# Editing a minibinder against a DUF1819 family protein

The starting design is a 67-residue minibinder that lays its helices 2 and 3 against a DUF1819 family protein from a Chloroflexota bacterium. Both the structures and the effects on binding are computed, not measured.

Target sequence: MFSLRFDPRAIEFWSARFGSDESATRFFREIVPRVKKNGFLNKEDFVTLCEWNSKRPRALYRSNAEDFIREITRVSFSTKHERVRVEILTLLNGVSLGTASVLLHFCAPDLYPILDQNSLWSLQATMPKKFDFDFWWQYVLVTRKLAKQAKVDMRTLDRALFQYARENQA

Starting binder: PRYRDFDDDDDDFDDDDDDRDEPADFFLEALLRRIRRKMKSGKPSPSDIKKALQELVDKYDKYVERQ

Here is the predicted structure of the unmutated complex.
């Protein structure tokens, strides 16, 4: 199902080749502490994270009402049900599984990978056409296992998966 | 810059619902559809939103416990 294209001992090497990760540093410094304190994303932070992931649907992200964003993310970040956690985020305009994974990656109280075509290519996998929770959950479990075995955090693993694909995908 | 392509934002809802034998996926999907309809048909208050989401979580909790 998932198989890393490179030796796991090279994860830190590929992560370093990604270069500066200034946006993520800023998110961890400024956005994540607000989420930990409040239990939800406010609209400004929600839009910032979503636009970092995809710039195309700017108007869609901003069309969500502040209270709707707060309540949806409050449920997502506190629920015990992994299906609810990821799927409820897709109620927000402009938020697909990929965008939902970014919100969880930075803001959820546990470890979640970013789901994108480049990272999946580095694992010899293909983005499903429809929402597929079993695929998502296996991806979460595999990436958690890889990060643990390599003794890196999820952000480091994400950079490695993304960068390897960027340099090696034909 | 880290950009994702358009595939991540594919919200195609032309799903064929010919098979309802996978109840966990369909049950949550049905609850989410109800919330989508409420958001489209009106402008629910913050209290209405909180109540609808809590009901979703409670219904899903009970559903999972019965499985």
């Amino acid at each position: 199902m998932f198989s890393l294209r490179f030796d796991p001992r090279a994860i830190e090497f590929w992560s370093a080749r990604f270069g500066s990760d200034e946006s993520a540093t800023r998110f961890f410094r400024e956005i994540v502490p607000r989420v930990k304190k409040n239990g939800f994303l406010n609209k400004e932070d929600f839009v910032t994270l979503c636009e970092w992931n995809s710039k195309r649907p700017r108007a869609l992200y901003r069309s969500n009402a502040e209270d709707f964003i707060r309540e949806i993310t409050r449920v997502s970040f506190s629920t015990k049900h992994e299906r609810v956690r990821v799927e409820i985020l897709t109620l927000l305009n402009g938020v697909s599984l990929g965008t939902a994974s970014v919100l969880l990656h930075f803001c959820a109280p546990d470890l979640y990978p970013i789901l994108d075509q480049n990272s999946l290519w580095s694992l010899q996998a293909t983005m499903p056409k429809k929402f597929d929770f079993d695929f998502w959950w296996q991806y979460v479990l595999v990436t958690r296992k890889l990060a643990k075995q390599a003794k890196v955090d999820m952000r480091t693993l994400d950079r490695a998966l993304f960068q390897y694909a960027r340099e090696n995908q034909a | 810059p880290r950009y994702r392509d358009f595939d991540d934002d594919d919200d195609d809802f032309d799903d064929d619902d010919d098979d309802r034998d996978e109840p966990a996926d369909f049950f949550l999907e049905a609850l989410l559809r109800r919330i989508r309809r409420k958001m489209k048909s009106g402008k629910p208050s913050p209290s209405d939103i909180k109540k609808a989401l809590q009901e979703l979580v409670d219904k899903y909790d009970k559903y999972v416990e019965r499985q």

On helix 2, the binder's L28, L32, I35 and R36 cover the target's stretch from R83 to L91, and the binder's M39 reaches target F68. Helix 3 runs past target D67, F68, E71, I72 and V75 to target H81 and V84. The binder's long, acidic N-terminal loop makes separate contacts, including salt bridges to target D116 and D158.

Each round edits the reference, meaning the best design so far. Edited positions always belong to the binder.

## Round 1: D5→R/D9→M/K50→D

Q: Does D5→R/D9→M/K50→D strengthen predicted binding to the target?

A: No, predicted binding gets much weaker. Binder K50 lies against target E71, and aspartate there puts two negative charges together. M9 loses the hydrogen bond to target S54, R5 grazes target F162 instead of R56, and the pose shifts. Charge repulsion is a plausible cause, though the edits are not separated.

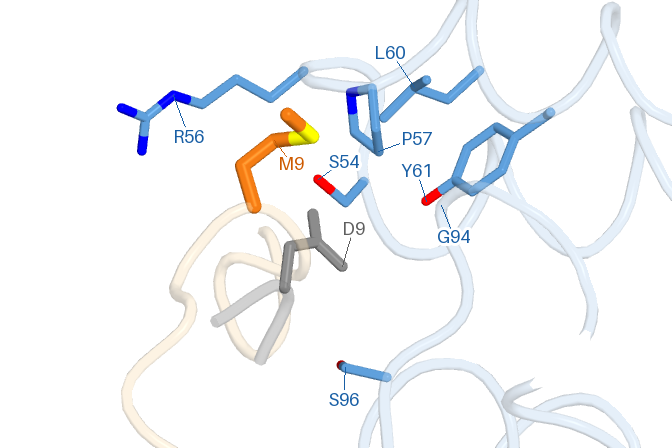
D9→M near target S54 and R56, with the old side chain gray, the new one orange and target residues blue. The close-ups each come from a single predicted structure, whose polar contacts are dashed; the description keeps to bonds found in a majority of the models.

## Round 2: E29→F/R36→M/L53→F

Q: Is the E29→F/R36→M/L53→F variant predicted to be a poorer binder than the reference?

A: Yes, far poorer, with no reliable pose. In the reference, binder L53 nestles among target E71, I72 and V75, where a rigid ring may not fit. Binder R36 rests on target L91 and binder E29 skims target E87, so those edits could also contribute.

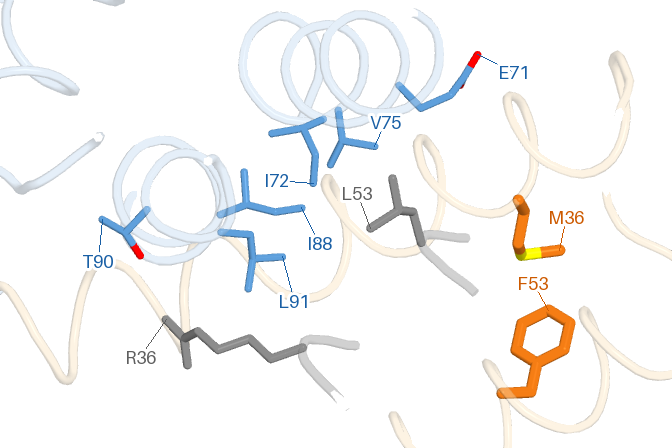
L53→F and R36→M, overlaid on the reference pose, with target E71, I72, V75 and L91.

## Round 3: D15→K/A24→L/Y60→H

Q: What happens to predicted binding with D15→K/A24→L/Y60→H?

A: It gets much weaker, and the binder has no dependable placement. Of the three original residues, only Y60 touches the target steadily, at H81 and V84. Histidine's smaller, more polar ring may cover that patch less well.

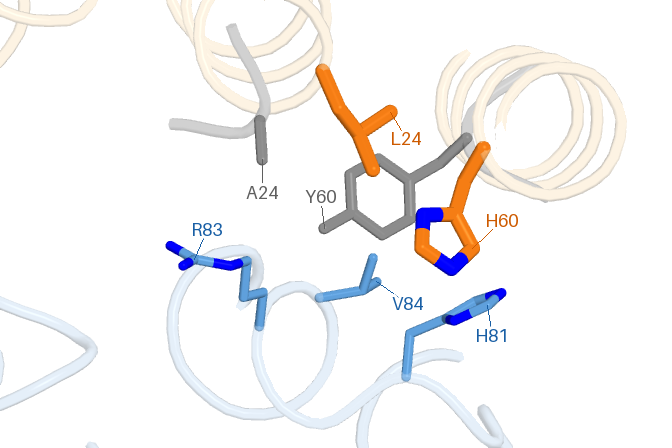
Y60→H and A24→L, overlaid on the reference pose, with target H81, R83 and V84.

## Round 4: D7→N/L32→K/L53→R

Q: Is D7→N/L32→K/L53→R predicted to bind better than, worse than or the same as the reference?

A: Much worse, and no convincing complex forms. Binder D7 has no lasting contact, but the two leucines cover target I88, L91, I72 and V75. Burying charges against those nonpolar side chains is probably costly, even with target E87 and E71 nearby.

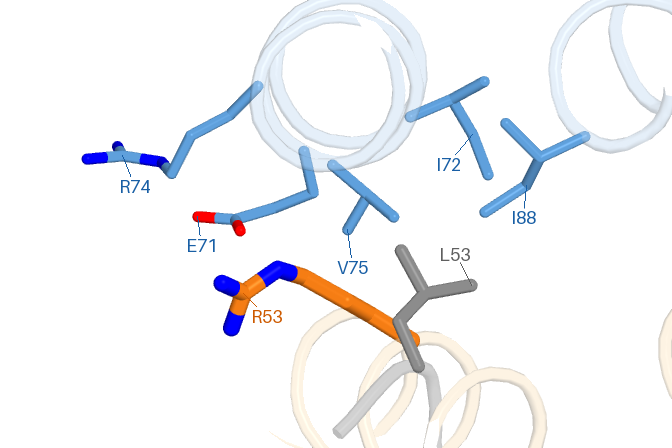
L53→R with target E71, I72, R74, V75 and I88.

## Round 5: I35→V

Q: Is it true that I35→V would leave predicted binding unaffected?

A: No, predicted binding rises. Valine is one carbon smaller and still rests on target L91. The pose shifts, and binder I49 gains contact with target D67, so the trimmed side chain may let the helices settle more comfortably. This variant becomes the reference.

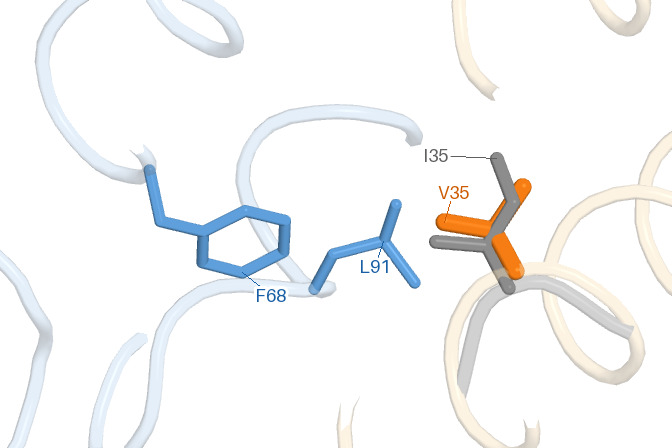
I35→V with target F68 and L91.

## Round 6: Y3→R/D8→L/M39→S

Q: Does Y3→R/D8→L/M39→S strengthen modelled binding?

A: No, modelled binding gets far weaker and the pose is uncertain. In the reference, binder Y3 lies on target W52 and binder M39 on target F68, while binder D8 has no steady partner. Serine is short and polar, so lost cover over target F68 is one possible cause.

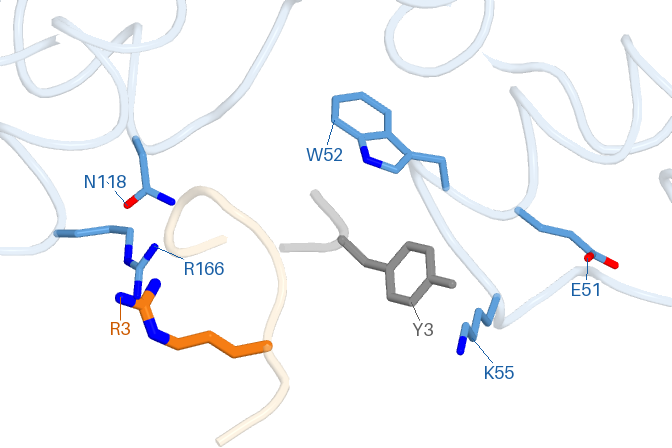
Y3→R, overlaid on the reference pose, with target E51, W52 and K55.

## Round 7: L56→Q

Q: Is the L56→Q variant expected to be a poorer binder than the reference?

A: Yes, much poorer, with no trustworthy pose. Binder L56 only brushes target V84, too little to explain the loss. The leucine may help hold the binder's helices together beneath the interface, a role that suits a polar amide poorly.

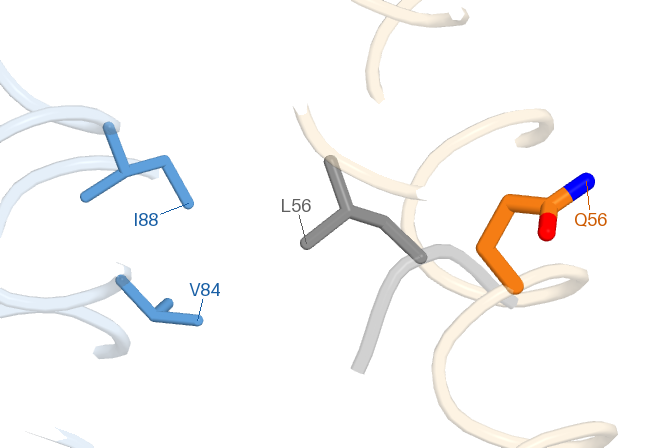
L56→Q with target V84 and I88.

## Round 8: K59→F

Q: What happens to predicted binding if we go with K59→F?

A: It falls sharply, and the binder cannot be placed with confidence. Binder K59, on helix 3, has no steady contact with the target, so the contacts do not explain this result.

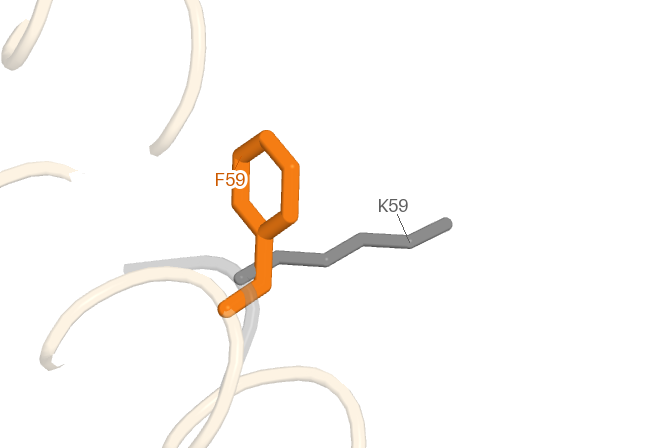
K59→F, with no target residue close enough to be drawn.

## Round 9: E22→L/P46→G/E65→R

Q: Is E22→L/P46→G/E65→R better, worse or the same as the reference in predicted binding?

A: Better, and the binder takes a different pose. Glycine at 46 only grazes target D67, which the proline lay against. Binder positions 22 and 65 have no steady contact before or after. Removing two negative charges or freeing the start of helix 3 might help, but no single edit can be credited. All three join I35→V in the reference.

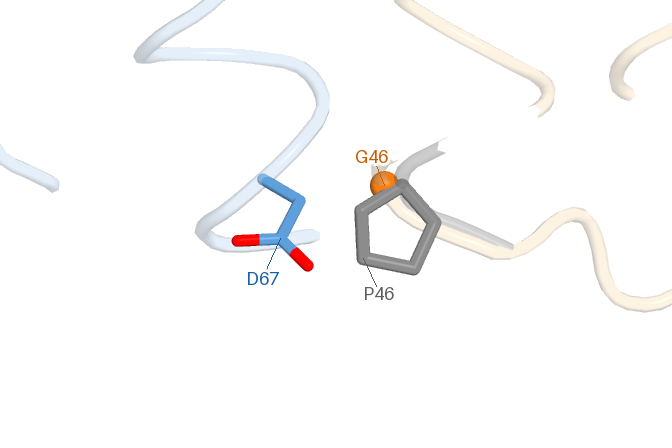
P46→G with target D67.

## Round 10: A24→S/K50→R/L53→M

Q: Is it true that A24→S/K50→R/L53→M would leave computed binding unaffected?

A: No, computed binding drops. Binder position 24 now sits on target R83, and serine keeps that contact. R50 adds a salt bridge to target E71, while M53 keeps leucine's partners and also reaches target I88. The added contacts do not account for the decline.

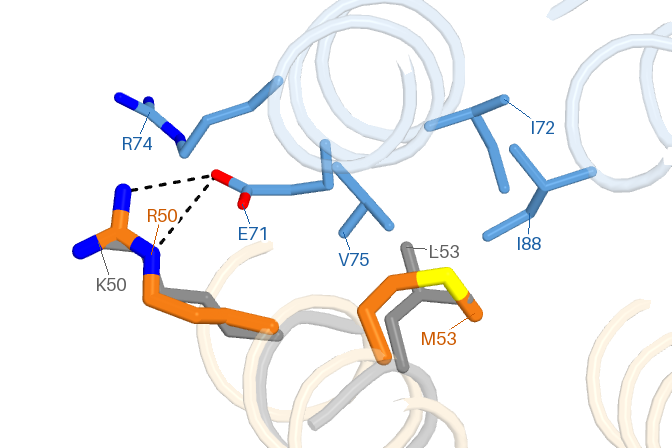
L53→M and K50→R with target E71, I72, R74, V75 and I88.

## Round 11: K50→R

Q: Does K50→R alone strengthen predicted binding?

A: No, it stays about the same, and lysine is kept. Arginine forms the salt bridge with target E71 but remains near the positive target R74, which may offset the gain. Round 10's loss therefore probably involves A24→S, L53→M or the combination.

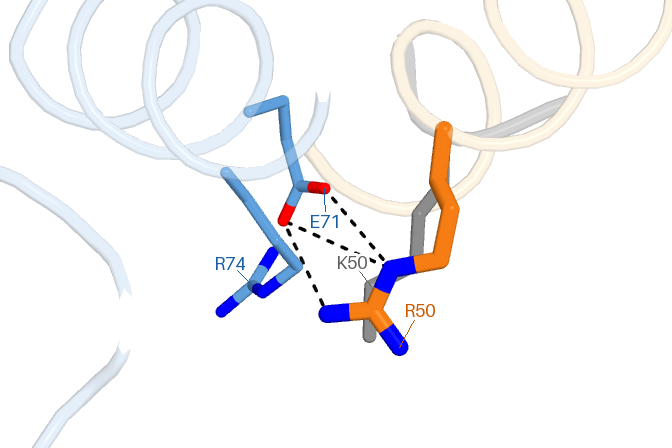
K50→R with target E71 and R74.

## Round 12: P1→V/I49→L/L56→I

Q: Is the P1→V/I49→L/L56→I variant a poorer predicted binder than the reference?

A: Yes, far poorer. L49 keeps target F68 and E71 but loses D67, I56 gives up light contact with target V84 and I88, and V1 has no steady partner. The pose shifts, adding some contacts but taking binder V35 off target L91. Leucine and isoleucine differ only in branching, so shape seems to matter at 49, 56 or both.

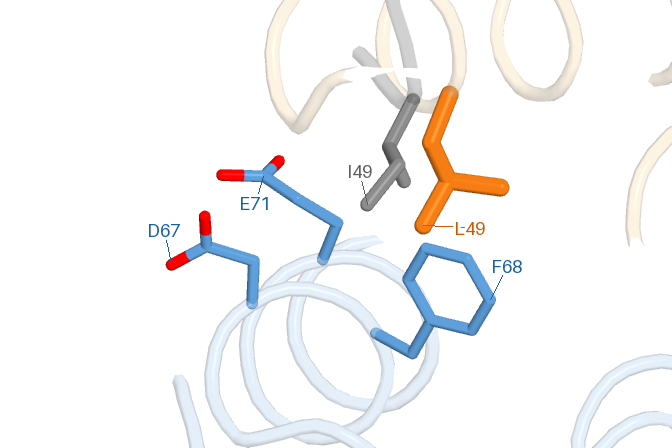
I49→L with target D67, F68 and E71.

## Round 13: R2→K/K40→R/K51→R

Q: What happens to modelled binding with R2→K/K40→R/K51→R?

A: Nothing really; it is roughly unchanged, and the reference stays. Each swap keeps a positive charge, and none of these positions touches the target steadily. That includes binder R2, which no longer makes its starting salt bridges.

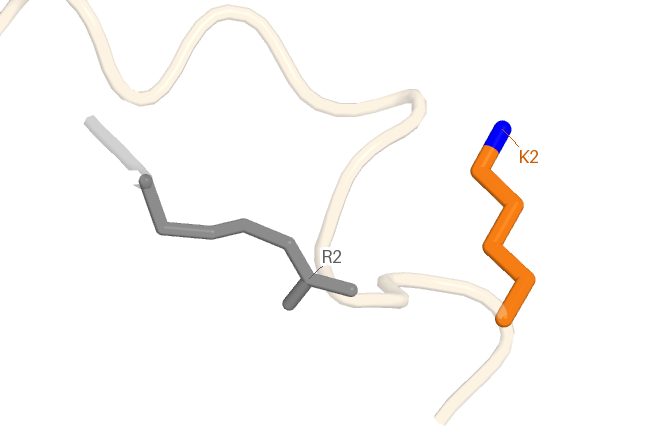
R2→K, with the old binder overlaid on the new pose and no target residue close enough to be drawn.

## Round 14: P44→I

Q: Is the P44→I variant predicted to be better, worse or the same as the reference?

A: About the same, so proline stays. Isoleucine reaches from the loop between the helices to target F68, which proline does not steadily touch. Binder M39 gains target I72 and L91, and binder L53 gains target I88, but binder I49 loses target D67. The extra nonpolar contact brings no clear predicted benefit.

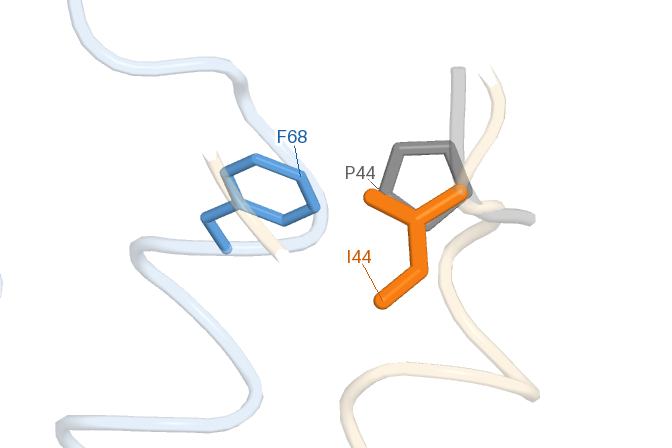
P44→I with target F68.

## Round 15: L28→F/K50→R/Y60→D

Q: Is it true that L28→F/K50→R/Y60→D would leave predicted binding unaffected?

A: No, it drops steeply, leaving no reliable pose. K50→R is neutral alone, which points to the other edits. Binder L28 fits against target R83, V84 and E87, where phenylalanine may be too bulky. Aspartate at 60 removes the ring that covers target H81, R83 and V84.

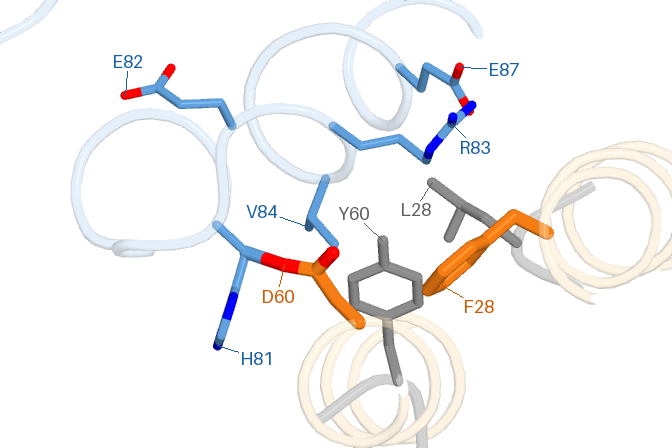
Y60→D and L28→F with target H81, R83, V84 and E87.

## Round 16: D10→A

Q: Does D10→A strengthen computed binding?

A: No, it stays about the same, and the edit is not kept. Neither side chain makes a lasting target contact from this spot in the binder's acidic loop, so this charge appears dispensable.

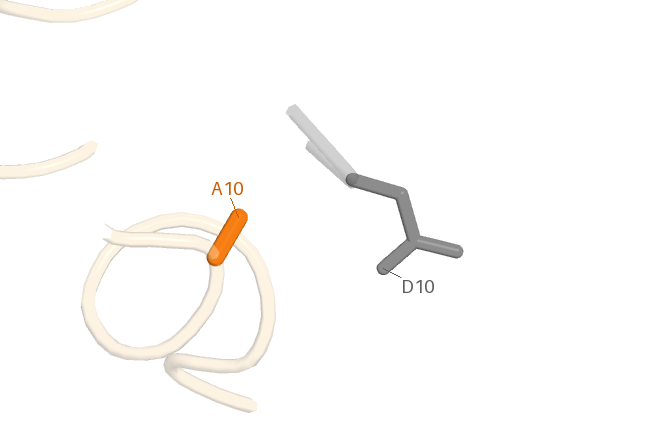
D10→A, with the old binder overlaid on the new pose and no target residue close enough to be drawn.

## Round 17: L32→Q/V35→S/R36→D

Q: Is the L32→Q/V35→S/R36→D variant expected to bind more poorly than the reference?

A: Yes, far more poorly, with no dependable pose. All three original residues meet target L91, arginine presumably through its long carbon chain. Polar or short acidic replacements likely strip that leucine of its nonpolar surroundings.

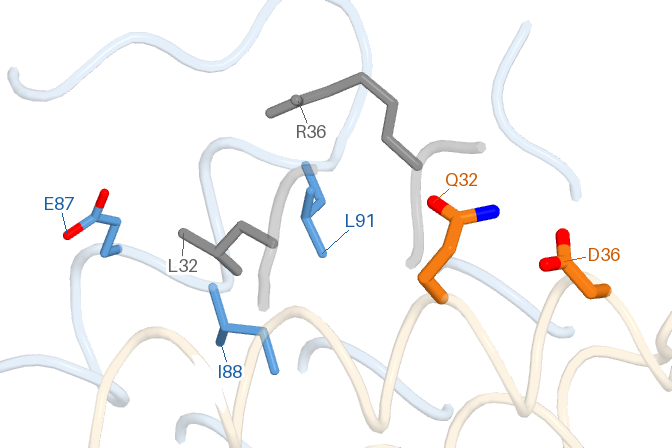
L32→Q and R36→D, overlaid on the reference pose, with target E87, I88 and L91.

## Round 18: A24→G/L28→Y/L32→E

Q: What happens to predicted binding with A24→G/L28→Y/L32→E?

A: It gets much weaker, and no convincing complex forms. Glycine removes the methyl group resting on target R83, and tyrosine may crowd the space by target V84. Glutamate would put a negative charge beside target E87 and against target L91. Any of these could contribute.

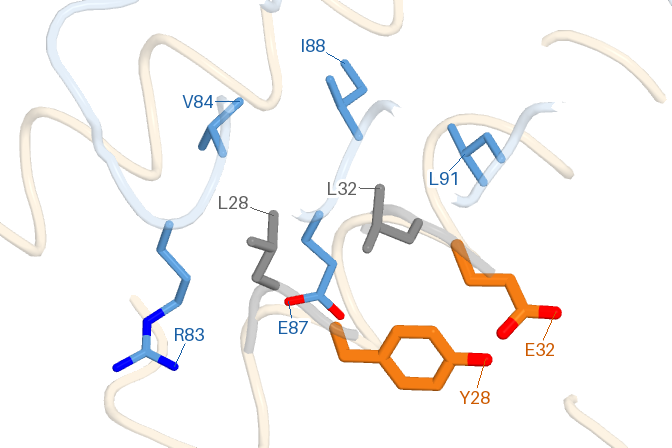
L28→Y and L32→E, overlaid on the reference pose, with target R83, V84, E87 and L91.

## The best design

The best design is the round 9 variant, carrying E22→L/I35→V/P46→G/E65→R. It is predicted to bind better than the start, with a confidently modelled interface made by helices 2 and 3 alone.

Final binder: PRYRDFDDDDDDFDDDDDDRDLPADFFLEALLRRVRRKMKSGKPSGSDIKKALQELVDKYDKYVRRQ

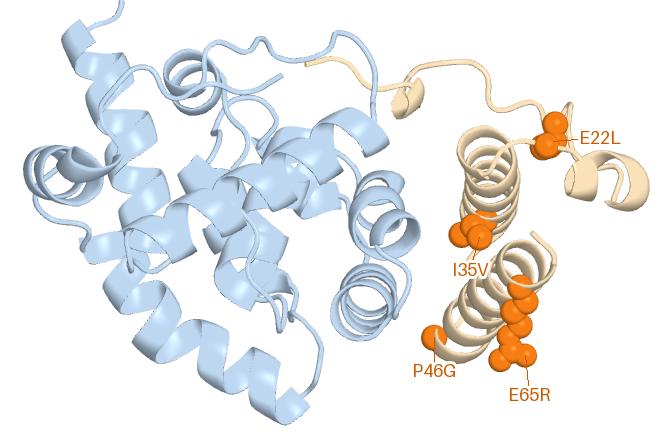
The whole final complex, with the target pale blue, the binder pale orange and side chains that differ from the start as orange spheres.

## What this target wants from a binder

The predictions favor a closely fitted, largely nonpolar face on two helices. On binder helix 2, that means A24 and L28 by target R83, L28 and L32 along target E87, and M39 on target F68. Binder L32, V35 and R36 surround target L91, with valine preferred to isoleucine at 35.

On binder helix 3, they favor I49 against target D67, F68 and E71, L53 among target E71, I72 and V75, and lysine or arginine at 50 beside target E71. Binder Y60 and V64 cover target H81, while binder D61 hydrogen-bonds to it and forms a salt bridge with target K80. Binder L56 and K59 are worth keeping despite little or no target contact.

The predictions disfavor polar or charged residues at binder positions 32 and 56, rings at 28 and 53, arginine at 53, an acid at 50 and smaller polar residues at 60. Most of these warnings come from combined edits, so they are less certain than those for L56→Q and K59→F. Extra contacts alone do not reliably improve predicted binding.